A helical surface that mixes exposed hydrophobic side chains with serines and charged residues poses an awkward problem: a binder has to cover the greasy parts without leaving polar groups buried and unpaired. That was the job here, for a nanobody against a MarR family winged helix-turn-helix transcriptional regulator.

Target sequence: MLDKCLYFSVNSLSRIMGRLADESFGPTALSPSHAILLTTINENPGIGPNELSKILQIAPSTVTRFVDVLEKRGLIYREIEGKLSKIYNTEKGINLQPVIKSCWDSLYESYTEKLGERLSGVLNDLVKESSKKLE

Starting nanobody: QVQLVESGGGLVQAGGSLRLSCVVSGSTFGVLYMGWYRQAPGKQRELVAAIFRDGVALYVDSVKGRFTISKDNAKKTVYLQMNSLKPEDTADYFCNLKSSSSDIPNVWGQGTQVTVSS

Predicted starting complex, target first:
């Protein structure tokens, strides 16, 4: 039963990929989720928390927690400009971006070596299409 | 099976230099990154430097500008060039290989001692 269950198979693969992504980011002491947030801020200096929540499709409370982590690490800072909170990158945050790219590239290459480029691509397409159809 | 063999440690005066080498035997299939860690007596093992597949390096602040991590893919070797050594750099230095393998996801060498005298 479990070996034919899509729900179980998808969740099992998700956990494996999550572990691999966490391991790839180990040297940075950032989770993949925090790295995505930092990348978004590096690309959009002055972005507000509400727009971050929208772009990343995460709850506002999650944005607040992640922003707090990045600020404590000195990778971003916040300013109040009028009634709006705005989030900016720091030099330390900018300089971490090439490392973040290398973490993603290492992850991609490590699983592509095991699955092959064709299977990796087809699997990604099927997951995206399946997600769309099940909404 | 993957094994790591470190070499290059020793005793050196403050301000001196050492070059550590880490030779990988076995497959590097699925490698995420390699790195150097260190552990001083009574302290936790800490990252010193990491190098990714594309050659990009990451350093902890305390060694930035003094240490250089590099690799030679043909020789399956990772190096740590340590310049301007300080007594605070005294530790056992360990090579690490992190891979996506479920069997051996985290490989460590036996370590090489670096002692920096003042």

All structures and binding outcomes were computed, and none was measured at the bench. Numbering runs sequentially along each chain, not by an antibody scheme. Each variant was built on the best design so far, called the reference, and every change was to the binder.

The first variant, V56->R + L58->V, altered CDR2, where V56 lay against target V99 and S102, and L58 against target P27, T28 and V99. It yielded a binder predicted to grip far less firmly than the starting reference. No reliable bound arrangement emerged. A long charged side chain beside a shortened hydrophobic one probably suited this largely nonpolar patch poorly.

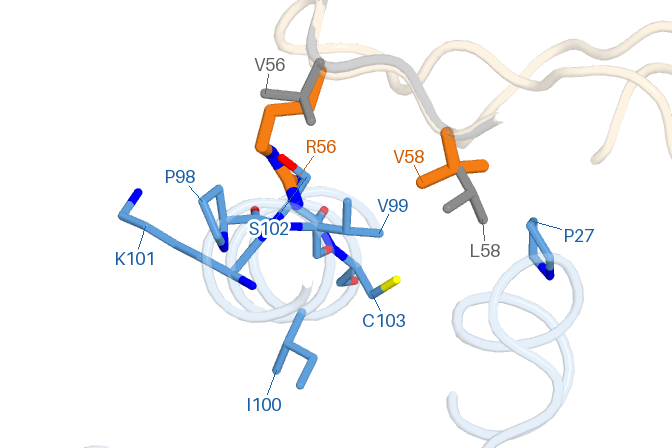
V56->R + L58->V overlaid on the reference pose near target P27, V99 and S102, with old side chains gray, new ones orange and target residues blue. These views use one predicted model apiece and draw its polar contacts as dashes; a bond that most other predictions lack is treated as absent in the text.

F29->L + L32->I + L58->F paired another change at 58 with two in CDR1, where F29 rested on target E113 and K114, and L32 touched target E23, S24 and S106, its backbone hydrogen-bonding to the last. With these in place, the binder roughly matched the reference in predicted binding. F58 kept leucine's partners and added target L96, but L29 and I32 only grazed the surface, and binder G30 lost its backbone hydrogen bond to target E113. Gains and losses may have cancelled, and the reference stayed.

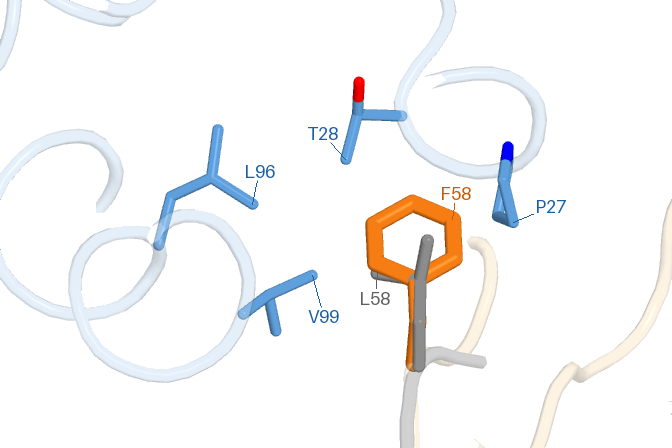
L58->F beside target P27, T28, L96 and V99.

F52->D + S99->D replaced a CDR2 ring that covered target P27, V99, S102 and C103, and a CDR3 serine that brushed target E23. With the reference as the baseline, the pair sharply lowered predicted affinity. The binder could not be placed with confidence. Stripping the ring from a nonpolar patch and adding acids to an already acidic neighbourhood were both plausible causes.

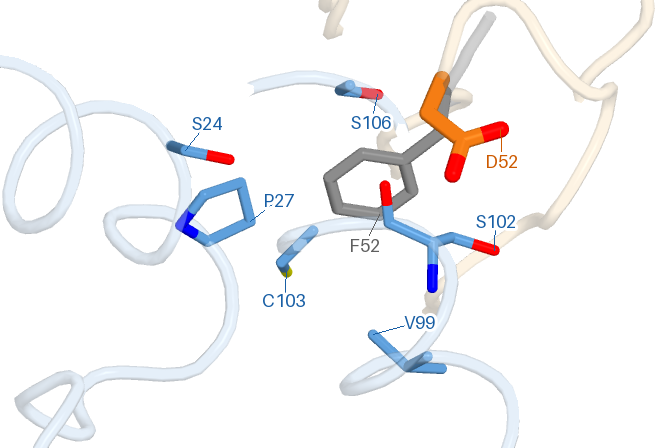
F52->D overlaid on the reference pose near target P27, V99, S102 and C103.

In Y33->L + K98->R, the old CDR1 tyrosine leaned on target P27 and the old CDR3 lysine on target E23. The computed outcome against the reference was a large loss. There was no trustworthy complex to explain it. Arginine preserved the charge, so losing an aromatic face against proline was a tempting explanation, but neither change was tested alone.

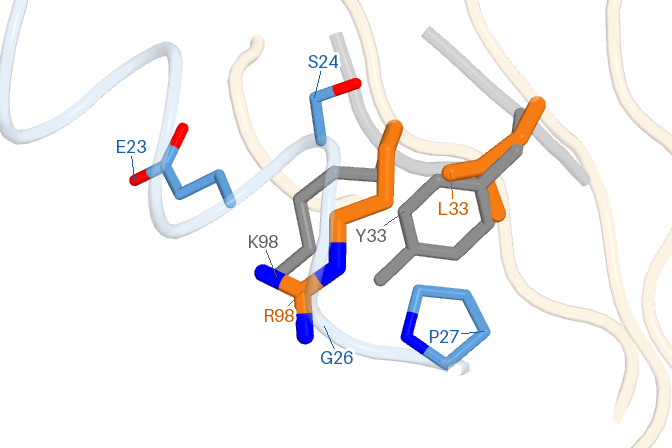
Y33->L + K98->R overlaid on the reference pose near target E23, S24 and P27.

F29->S + L58->F revisited the phenylalanine on target E113 and K114 and the leucine on target P27, T28 and V99. Introducing these gave an improvement in predicted binding, and the variant became the reference. F58 again reached target L96, while S29 made no lasting contact. Binder G30 lost its bond to target E113, and binder L32 came off target S24. The larger ring plausibly buried more hydrophobic surface, though it had also appeared in a neutral variant, so the residues at 29 and 32 seemed to matter too.

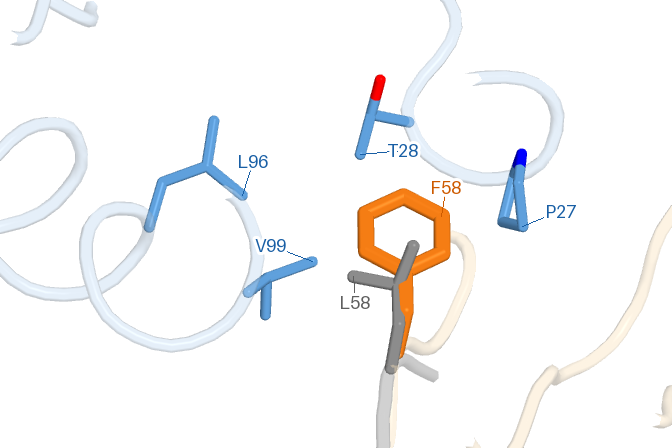
L58->F against target P27, T28, L96 and V99.

A50->P changed a small CDR2 residue that sat against target P27. The resulting binder was expected to hold the target far less firmly than the reference. It found no convincing pose. Proline removes a backbone NH and restricts the chain, so it may have distorted the strand supporting CDR2.

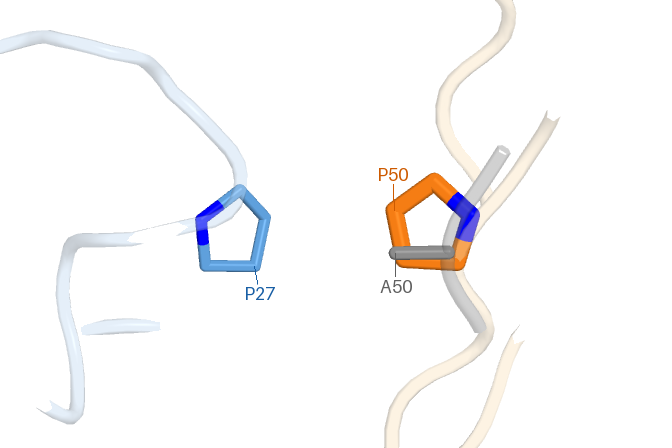
A50->P next to target P27.

Before G30->H + L32->V + S100->A, G30 just reached target E113, L32 held target S106 through packing and a backbone hydrogen bond, and S100 in CDR3 skimmed target S110 and K114. With all three in place, the binder was predicted to underperform the reference badly. Its contacts could not be read reliably. Replacing a flexible glycine and adding a beta-branched valine might have reshaped CDR1.

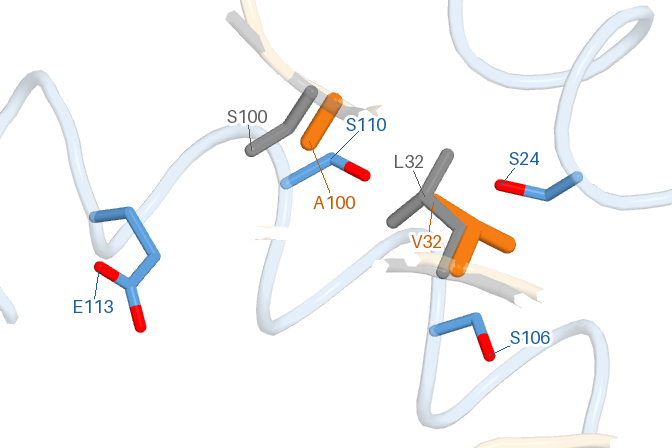
L32->V + S100->A near target S24, S106, S110 and E113.

G30->L + L32->R + F52->L took the same CDR1 pair, beside target E113 and S106, along with the ring over target P27, V99, S102 and C103. Relative to the reference, this greatly lowered modelled affinity. No dependable pose remained. Leucine at 52 probably covered less surface, and arginine at 32 may have been hard to accommodate, but their effects could not be separated from the loss of glycine.

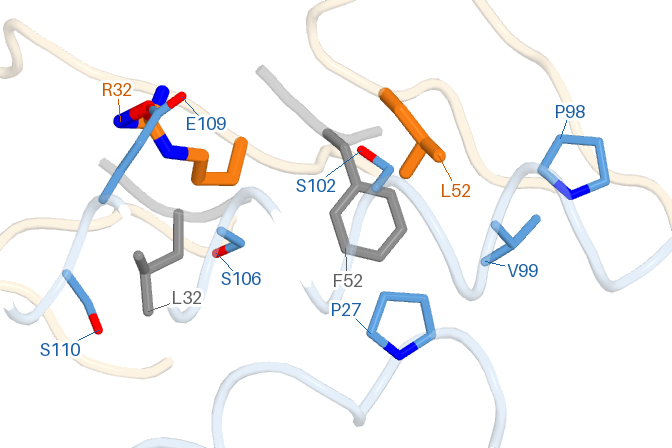
F52->L + L32->R near target P27, V99, S102 and S106.

F52->Y added only a hydroxyl to that ring on target P27, V99, S102 and C103. The predicted outcome, compared with the reference, was a gain, and the change was carried forward. Y52 hydrogen-bonded to the backbone of target S24 and kept the old packing except on V99. Binder G30 also regained its bond to target E113, and binder L32 its contact with target S24. The hydroxyl likely anchored the ring by pairing with a polar group at the edge of the hydrophobic patch.

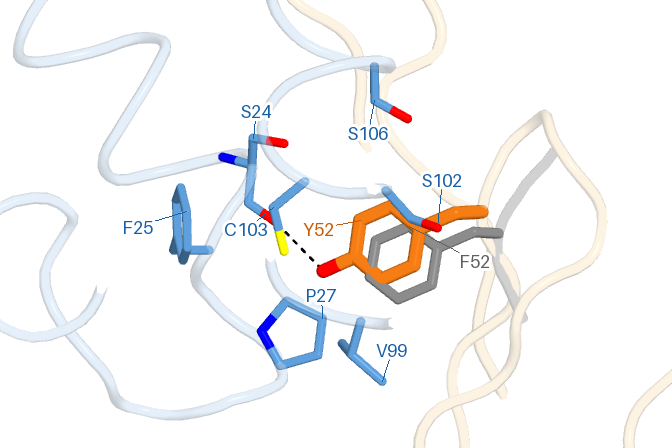
F52->Y among target S24, P27, V99, S102 and C103.

N106->D changed a CDR3 residue that had no persistent contact with the target. Introducing it brought a steep decline in predicted binding from the new reference. The binder had no well-defined placement, and direct contacts did not explain why. Extra negative charge near an acidic site, or an altered CDR3 conformation, could only be guesses.

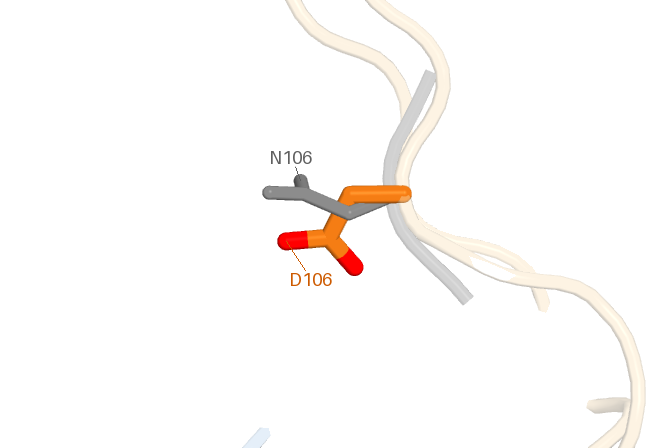
N106->D overlaid on the reference pose, with no target residue close enough to draw.

L32->S + F58->Y involved the leucine on target E23, S24 and S106 and the ring on target P27, T28, L96 and V99. With both in place, the binder fell far short of the reference in the prediction. No credible complex formed. Both changes made packing residues more polar: serine probably left a gap, and the tyrosine hydroxyl may have lacked a partner here.

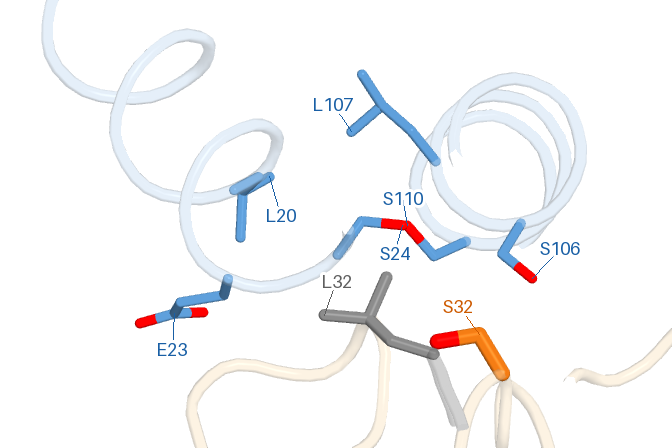
L32->S overlaid on the reference pose near target E23, S24 and S106.

Y52->F + S102->V removed the hydroxyl bonded to target S24 and replaced the binder's own S102, a CDR3 residue with no stable contact. Against the reference baseline, predicted affinity dropped heavily. F52 returned to target P27, V99, S102 and C103 without the hydrogen bond, binder L32 slipped off target S24, and V102 merely brushed target R19. This supported a role for the hydroxyl, although the loss exceeded the earlier gain, so valine may have added to it.

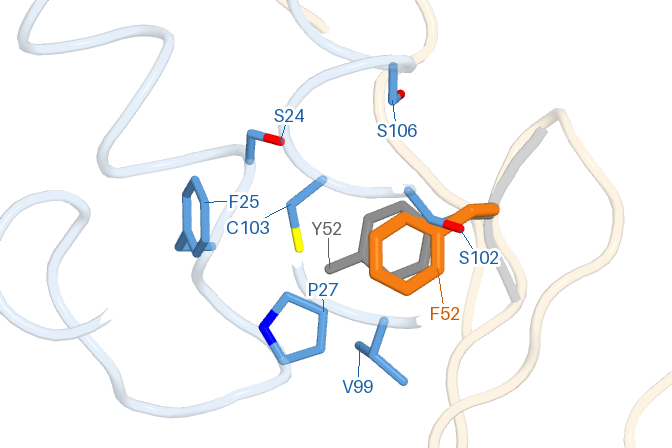
Y52->F among target S24, P27, V99, S102 and C103.

A50->G + Y52->F + S100->T altered the alanine on target P27, the tyrosine bonded to target S24, and a serine whose backbone bonded to target K114. This yielded a binder with a much weaker computed grip than the reference. Its position on the target was uncertain. Losing a methyl and a hydroxyl together plausibly loosened CDR2, while threonine's share was unknown.

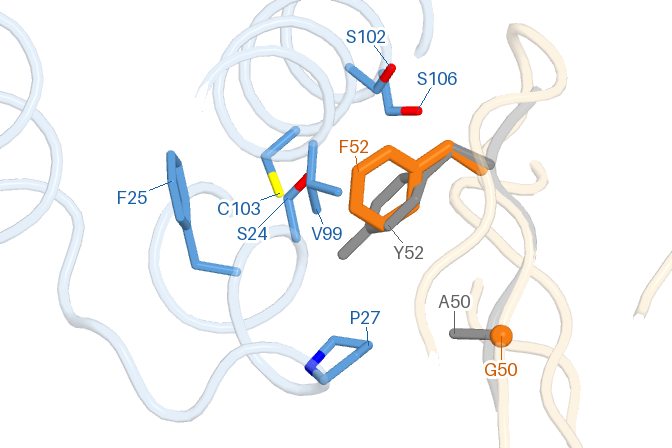
Y52->F + A50->G overlaid on the reference pose near target S24, P27 and C103.

In L32->V + D54->E, the leucine had contacted target E23, S24 and S106, and the CDR2 aspartate had hydrogen-bonded to target S102 close to the like-charged target D105. With these in place, the binder was predicted to trail the reference by a wide margin. No clear binding mode appeared. Valine may have been too short to fill leucine's place, and glutamate could have disrupted the hydrogen bond while keeping the repulsion.

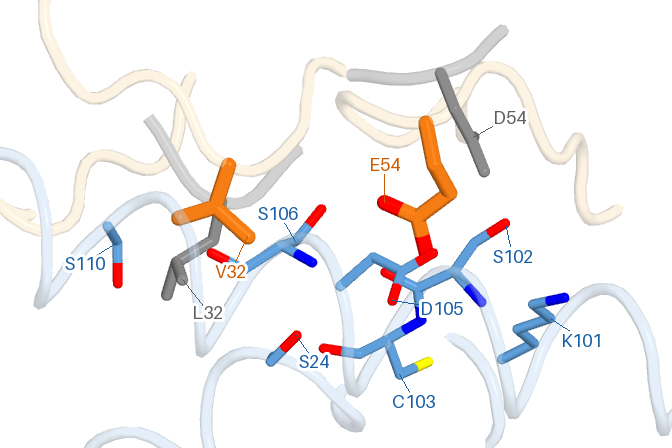
L32->V + D54->E overlaid on the reference pose near target S24, S102, D105 and S106.

S29->A + G30->N + L32->N all fell in CDR1, where S29 grazed target E113, the G30 backbone bonded to it, and L32 lay on target E23, S24 and S106. Taking the reference as the baseline, the set lowered expected affinity drastically. The pose was too uncertain to interpret. Asparagine is near leucine in size but costlier to take out of water, which may have hurt at 32, as may the loss of glycine's flexibility at 30.

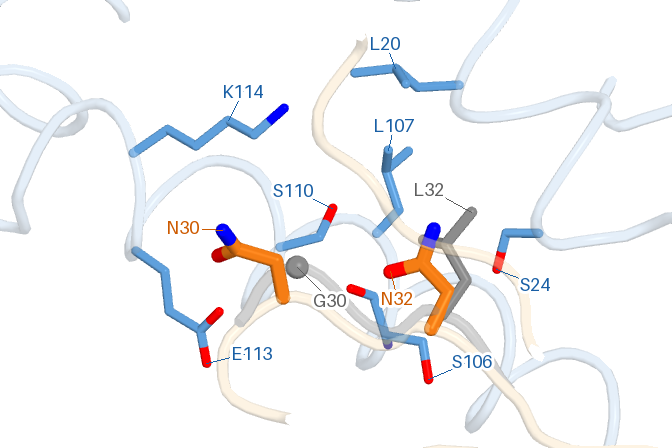
L32->N + G30->N overlaid on the reference pose near target S24, S106, S110 and E113.

T28->V + S100->I + I104->S changed the serine whose backbone bonded to target K114, plus two residues without steady contacts, T28 in CDR1 and I104 in CDR3. The predicted outcome against the reference was a gain, and all three were kept. I100 nestled against target L20, S110, Y111 and K114, while V28 and S104 still made no lasting contact. New backbone hydrogen bonds linked binder G30 and V31 to target S110, and binder R53 to target S106. Isoleucine filling a hydrophobic patch was the likeliest reason, though it was never tested alone.

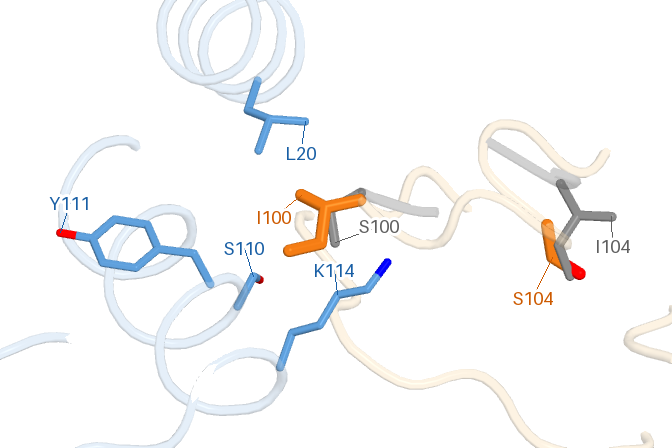
S100->I + I104->S with target L20, S110, Y111 and K114.

That variant was the best overall, carrying T28->V + F29->S + F52->Y + L58->F + S100->I + I104->S. It was predicted to bind far better than the start, with a confidently modelled interface.

Final sequence: QVQLVESGGGLVQAGGSLRLSCVVSGSVSGVLYMGWYRQAPGKQRELVAAIYRDGVAFYVDSVKGRFTISKDNAKKTVYLQMNSLKPEDTADYFCNLKSISSDSPNVWGQGTQVTVSS

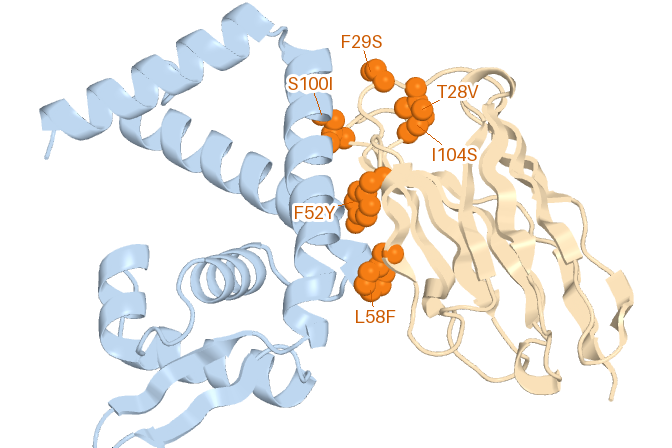
The whole final complex, with the target pale blue, the binder pale orange and side chains that differ from the start as orange spheres.

For this target, the predictions favored covering two hydrophobic patches and pairing the polar groups around them. Over target P27, L96 and V99, that meant binder F58 and Y52, with the tyrosine hydroxyl reaching the backbone of target S24, supported by binder Y33, L47, A50 and V56. Over target L20 and Y111, it meant an aliphatic side chain such as binder I100. In CDR1, the favored designs kept G30 and L32 and did not need a ring at 29. Polar contacts completed the modelled interface: binder R53 formed salt bridges with target E109 and E113, binder D61 did so with target K92, and binder D54 hydrogen-bonded to target S102.

The predictions disfavored proline at binder position 50 and aspartate at 106, each tested alone. On the weaker evidence of combined changes, they also argued against charge at binder positions 52 or 56, smaller residues at 33, 52 or 58, replacing G30, and shorter or polar side chains at 32.